# Designing a minibinder against a Clostridioides difficile ribosomal protein

Our target was a ribosomal protein from Clostridioides difficile, or possibly one domain of it.

Target sequence: MSGDDSTLLDLKKGKVNLILIAEDASNNTKKLFKDKSTFRNIPYLFFSTKEEIGFAIGKSPRAVVGIKDENFSKKIIELIEI

Starting minibinder sequence: SEEEVRRMAKELKAKAKDLGPKADIFASLVEEAEEGKPEVYAGNPNPGYTPQIILLRILRIIYRRLLQ

Predicted starting complex, target first:
């Protein structure tokens, strides 16, 4: 199971407040997380690359990372908006 | 390491000054990341990758995006 499966599990448990999806993730991965996030009313952003995300967390390239903290998530969203 | 966390946070706070009206929000995020309070779900990170390092690296990527 990849880190994508772990993020998907936490999303289903309601433990995630923001999903960051790599711009170069596969279309299937983008659709999966976009659809699951939308169903749960959780914001998502297309962000960075699999390589950069993987490097940040000390892993191989990863398509997604979830932010669990609500306040941190809200501030990131505010920061990226115009 | 604790020293690496402090160094990255100090660098990012200094860089935040270049973000204009967004500087305070970004600096606030850097301080929260340095404290390690926000949870990030990133699977099973390699040894030596603390929550602080992960969050600060994510914020560095965000900083680069904001400059574009």
């Amino acid at each position: 199971m990849s880190g994508d499966d772990s993020t998907l599990l936490d999303l289903k448990k309601g433990k995630v407040n923001l999903i960051l999806i790599a711009e170069d993730a596969s279309n299937n991965t983008k659709k999966l997380f976009k659809d699951k996030s939308t169903f749960r009313n959780i914001p998502y952003l297309f962000f960075s690359t699999k390589e950069e995300i993987g490097f940040a967390i000390g892993k191989s390239p990863r398509a997604v990372v979830g932010i669990k903290d609500e306040n941190f998530s809200k501030k990131i969203i505010e920061l990226i908006e115009i | 390491s604790e020293e690496e966390v402090r160094r990255m946070a100090k660098e990012l706070k200094a860089k935040a000054k270049d973000l204009g009206p967004k500087a305070d929000i970004f600096a606030s995020l850097v301080e929260e990341a340095e404290e390690g309070k926000p949870e990030v779900y990133a699977g099973n990170p390699n040894p030596g990758y603390t929550p602080q390092i992960i969050l600060l690296r994510i914020l560095r990527i965000i900083y680069r995006r904001l400059l574009q």

Every structure and binding outcome here was predicted by computer rather than measured.

## 1. R65M

We begin in the binder's third helix with R65M, where arginine only grazed the target's F46, F47 and I80. The design ranked about level with the start, which remained the working design. Methionine settled against target I80, apparently adding little.

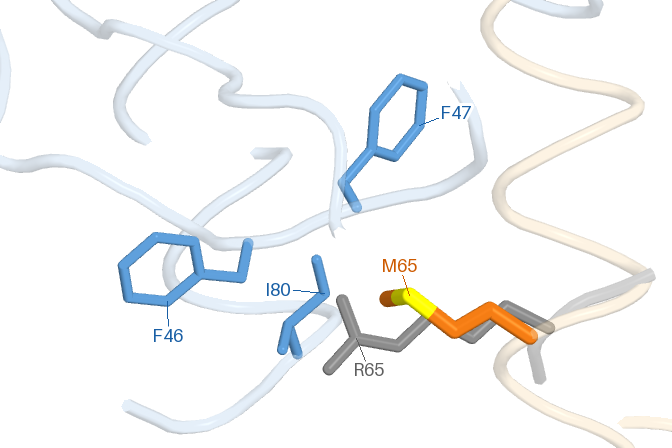
R65M, with the old side chain gray, the new one orange, and target F46, F47 and I80 blue. Each close-up shows one of several predicted models, with close polar atoms joined by dashes; the text goes by what most predictions agree on, which may be fewer bonds.

## 2. Y49N

Y49N replaced a loop tyrosine that lay across the target's A56, I57 and G58. The prediction hardly moved, and tyrosine stayed. Asparagine only brushed target I57 and G58, suggesting that the ring's packing was dispensable.

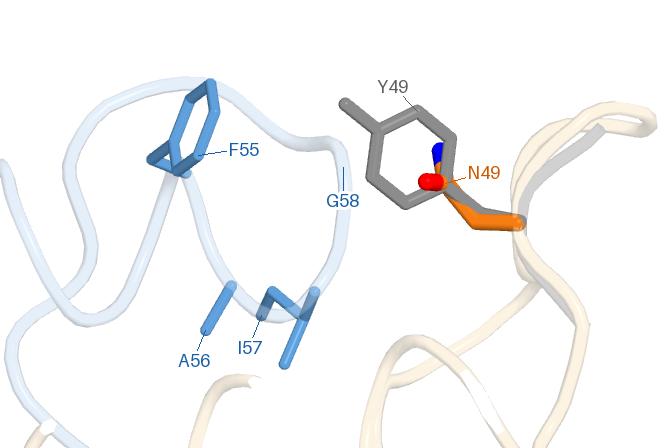
Y49N beside target F55, A56, I57 and G58.

## 3. L29A

In the second helix, L29A shortened a leucine that touched the target's F72, K75 and I76. This design ranked better and became the working design. Alanine made little contact itself, but binder A33 now reached target F72, binder I62 met target L79, and binder R65 formed a salt bridge with target E52. Removing bulk may have let the surrounding residues sit closer to the target.

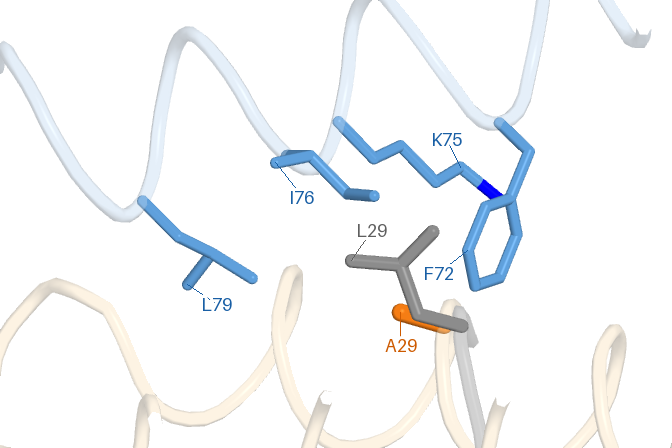
L29A with target F72, K75, I76 and L79.

## 4. Y41S

Now to the binder's strand, and Y41S. Tyrosine rested against the target's D10 and K68 while its backbone paired with target G66. The modelled interface improved, and serine was carried forward. It preserved the pairing and added hydrogen bonds to target T7 and D10. A hydroxyl held close to the backbone probably suited these polar neighbours better than one at the far end of a ring.

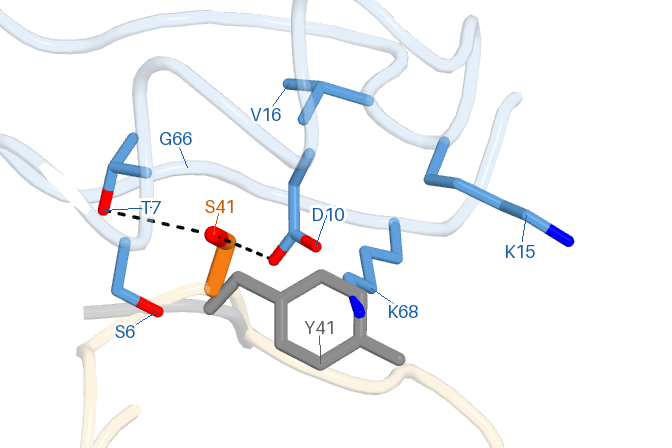
Y41S among target residues including T7, D10, G66 and K68.

## 5. A33V+A42V+Y49H

A33V+A42V+Y49H changed a helix alanine touching target F72, a loop alanine touching target I57 and hydrogen-bonded to target R62, and the tyrosine over target A56 to G58. The result was essentially a tie, so none was kept. Binder V33 still met target F72, binder V42 gained target V65, and histidine retained target I57 and G58. Individual gains and losses could have cancelled.

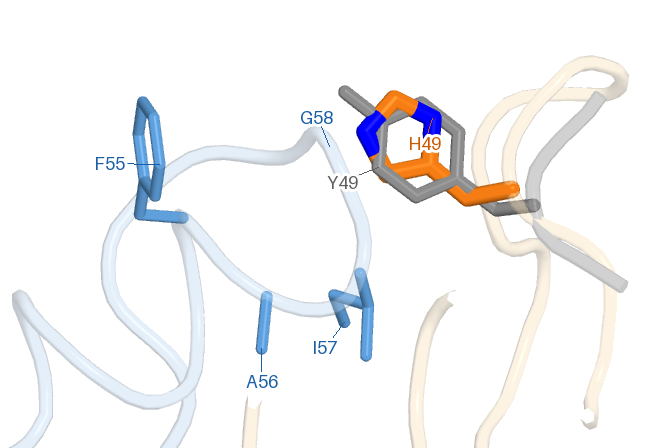
Y49H beside target F55, A56, I57 and G58.

## 6. I54F

I54F put an aromatic ring in the third helix, where isoleucine contacted the target's I57. It came out far behind in the prediction and was dropped. Phenylalanine additionally reached target A56 and V65, but the binder's second helix lost contacts with target F72 and K75. The ring may have gained its local contacts at the expense of the wider fit.

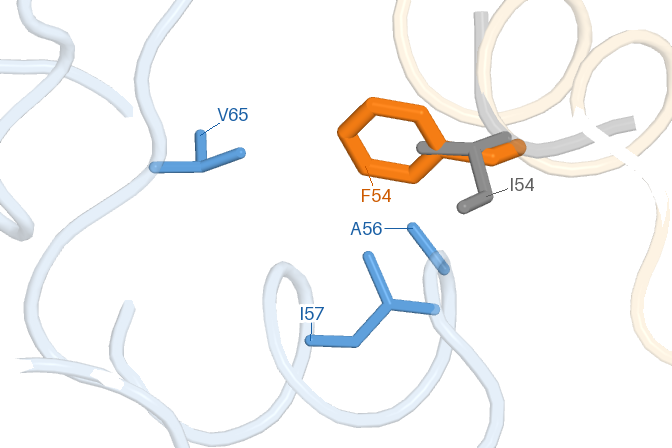
I54F with target A56, I57 and V65.

## 7. V40I

V40I added a carbon to a strand valine that skimmed the target's G66, I67 and K68. The design ranked worse, so valine remained. Isoleucine still made only glancing contact, while binder A29, A33 and N46 lost packing against the target. The local contacts offered no clear explanation.

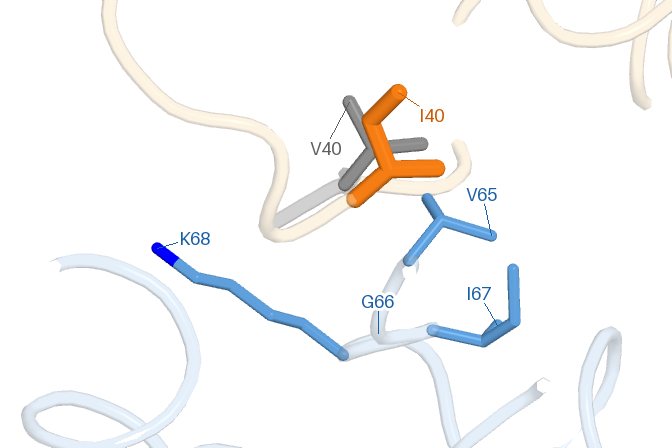
V40I alongside target V65, G66, I67 and K68.

## 8. N44D

N44D placed a negative charge in the binder's loop, at a residue whose backbone hydrogen-bonded to the target's K59. The ranking was much the same, and the working design stood. Aspartate made that bond too, as you might expect of an interaction that used the main chain.

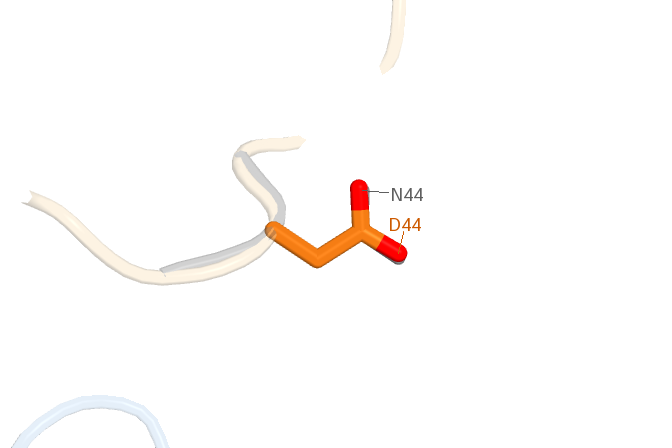
N44D, with no target residue close enough to be drawn.

## 9. A42K

With A42K, a long, charged side chain replaced the loop alanine that touched target I57 and bonded through its backbone to target R62. The modelled interface deteriorated, and alanine was retained. Lysine kept the packing but lost that bond, and binder S41 lost a hydrogen bond to target T7. Since valine had been tolerated in a combination, length or charge was the likelier problem.

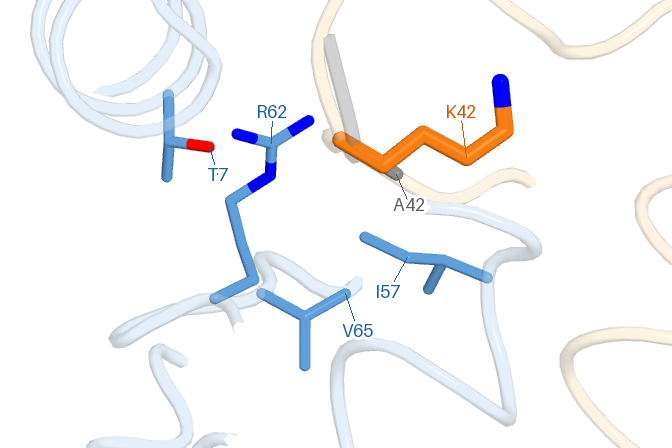
A42K among target T7, I57, R62 and V65.

## 10. E31Q

E31Q neutralized a second-helix glutamate that had no consistent partner on the target. This design finished about even and was set aside. Glutamine found no regular partner either, so the charge here probably mattered little.

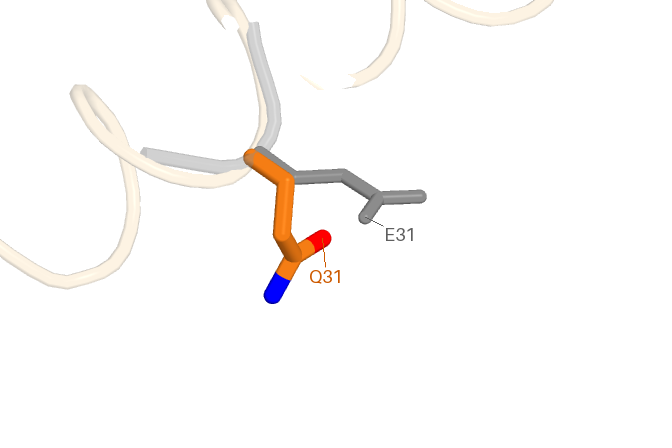
E31Q, with no target residue near enough to show.

## 11. A29E

A29E introduced an acid where the binder's alanine now leaned against target K75. By the score, it was far inferior to the working design and was discarded. The binder adopted a different pose, with glutamate forming salt bridges to target K59 and R62. A larger, charged residue probably fitted poorly in the original arrangement. Notice that attractive new contacts did not guarantee a better design.

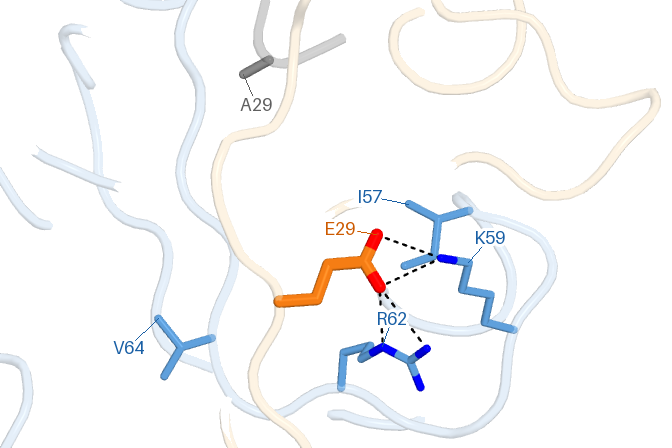
A29E, with the old binder laid onto the new pose, near target I57, K59, R62 and V64.

## 12. A29V+Y49A+R57Y

A29V+Y49A+R57Y altered the alanine against target K75, the tyrosine over target A56 to G58, and a third-helix arginine that touched target F55 and A56 and hydrogen-bonded to the former's backbone. The combination came out behind and was not kept. Valine gained target F72, binder A49 retained only target I57, and binder Y57 lacked the hydrogen bond. Added bulk or lost interactions could have contributed, but we cannot single out one substitution.

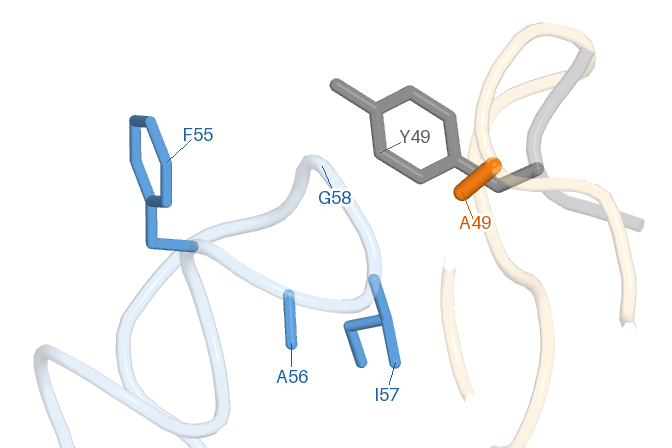
Y49A beside target F55, A56, I57 and G58.

## 13. A33E+L55H+R65M

In A33E+L55H+R65M, the original alanine and leucine both contacted the target's F72, from separate helices, while the arginine lightly touched target F47. The modelled interface deteriorated sharply, leaving the working design in place. The pose shifted: glutamate scarcely reached target F72, histidine met target D69 and F72, and methionine lay against target F47. R65M alone had been neutral earlier, so suspicion fell on the polar side chains placed beside an aromatic ring.

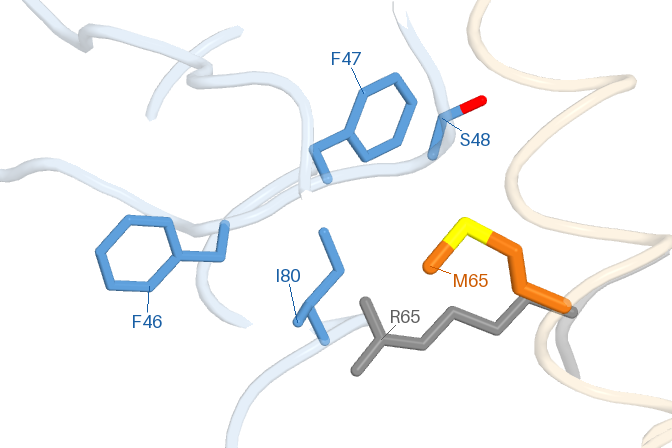
R65M with target F46, F47, S48 and I80.

## 14. S28E+E39K+N46P

S28E+E39K+N46P spanned helix, strand and loop. Serine hydrogen-bonded to target K75, glutamate paired its backbone with target K68, and asparagine hydrogen-bonded to target G58 and K59. Together the substitutions came out ahead in the prediction, and all three entered the working design.

Binder E28 lay against target K75, binder K39 preserved the backbone pairing, and proline rested on target G58 without asparagine's hydrogen bonds. An acid near the target's lysine may have helped, as might a loop stiffened by proline, but none of the substitutions was tested alone.

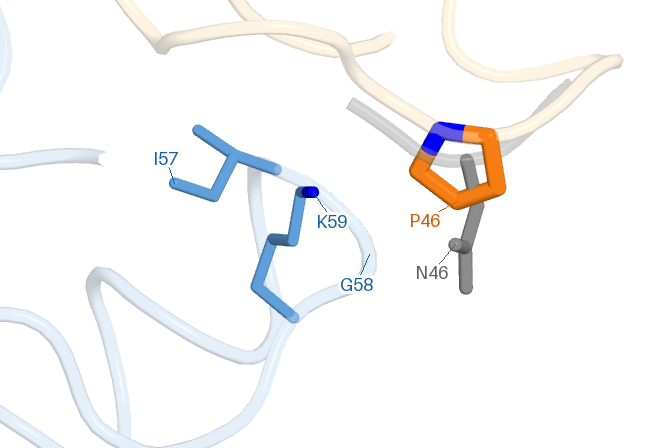
N46P beside target I57, G58 and K59.

## 15. I54F

I54F was tried in this updated background, again replacing the isoleucine against target I57. It ranked far worse and was rejected. The ring reached target A56 and V65 as before, while binder E32, S41 and Y49 lost contacts with target F72, T7 and A56, respectively. Seeing this in two backgrounds strengthened the inference that phenylalanine was too bulky here.

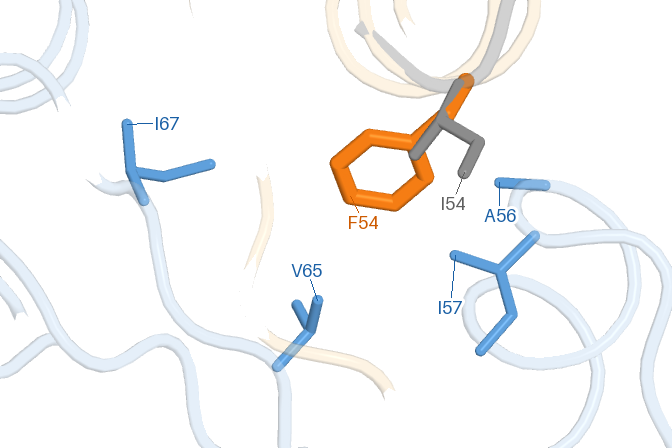
I54F with target A56, I57, V65 and I67.

## 16. L59M

L59M exchanged a third-helix leucine touching target F72 for a more flexible hydrophobic residue. Neither design had a clear edge, so leucine stayed. Methionine contacted target I76 instead, plausibly trading one nonpolar contact for a comparable one.

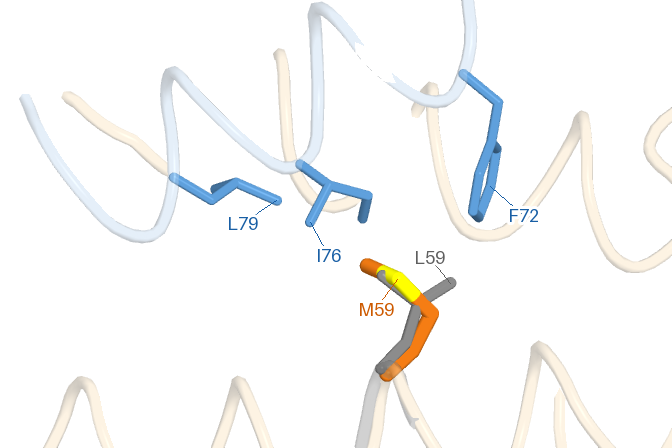
L59M near target F72, I76 and L79.

## 17. I25V

I25V trimmed a second-helix isoleucine lying against the target's K75, E78 and L79. The modelled interface held steady, and the substitution was not adopted. Valine reached the same residues, so the extra carbon seemed unnecessary.

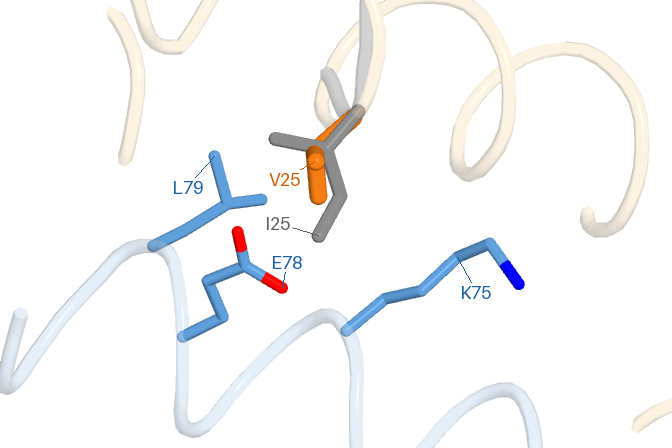
I25V with target K75, E78 and L79.

## 18. P38G

Just before the binder's strand, P38G removed a proline ring that sat against the target's D69 and F72. The design was inferior by the score, and proline remained. Glycine made only faint contact with either, and binder S41 lost a hydrogen bond to target T7. Proline probably supplied both packing and a firm entry into the strand.

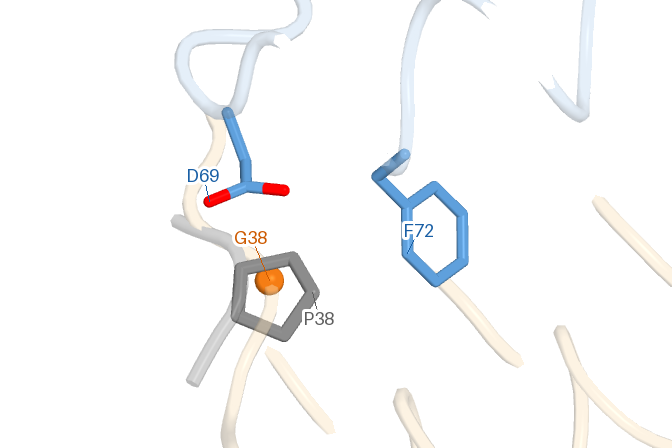
P38G beside target D69 and F72.

## 19. I54F+R57Q+I58E

I54F+R57Q+I58E changed the third helix. Binder I54 touched target I57, binder R57 hydrogen-bonded to the backbone of target F55, and binder I58 lay loosely near target L20, F47, A56 and V65. This design fell far behind and was dropped. Phenylalanine again spread onto target A56 and V65, glutamine lost the hydrogen bond, and glutamate grazed target F47 and I53. A charge in such nonpolar surroundings may have been costly, although I54F alone could have explained the result.

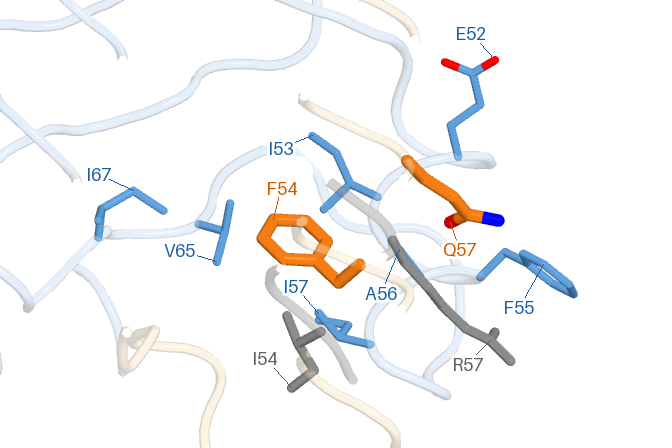
I54F+R57Q among target residues including F55, A56, I57 and V65.

## The final design and what this target wants

The best design came from design 14 and carried S28E+L29A+E39K+Y41S+N46P. It ranked far better than the start, and its interface was predicted with confidence.

Final sequence: SEEEVRRMAKELKAKAKDLGPKADIFAEAVEEAEEGKPKVSAGNPPPGYTPQIILLRILRIIYRRLLQ

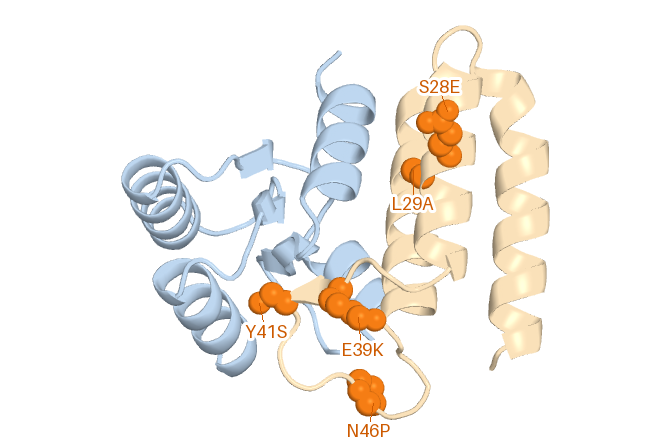
The final complex, with the target pale blue, the binder pale orange, and side chains that differ from the start as orange spheres.

So what should you take away? First, the predictions favored nonpolar cover for the target helix bearing F72, I76 and L79, supplied by binder I25, F26, A33, P38, L55, L59, I62 and L66. Conservative substitutions at binder positions 25 and 59 were tolerated, while position 29 did best with a small alanine. Binder E28 and E32 placed acids beside target K75.

Second, they favored a binder strand paired with target K68 and G66 through positions 39 and 41, with a small, polar serine at 41 reaching target T7 and D10. Nearby, binder A42 and I54 offered modestly sized nonpolar side chains to target I57. Binder E28, K39 and P46 earned support only as a group.

Finally, the predictions argued against glutamate at binder position 29, glycine at 38, isoleucine at 40, lysine at 42 and phenylalanine at 54, and less directly against polar residues at 33 and 55 together. They favored side chains that let the whole binder settle onto the target, even when those side chains touched less of it themselves.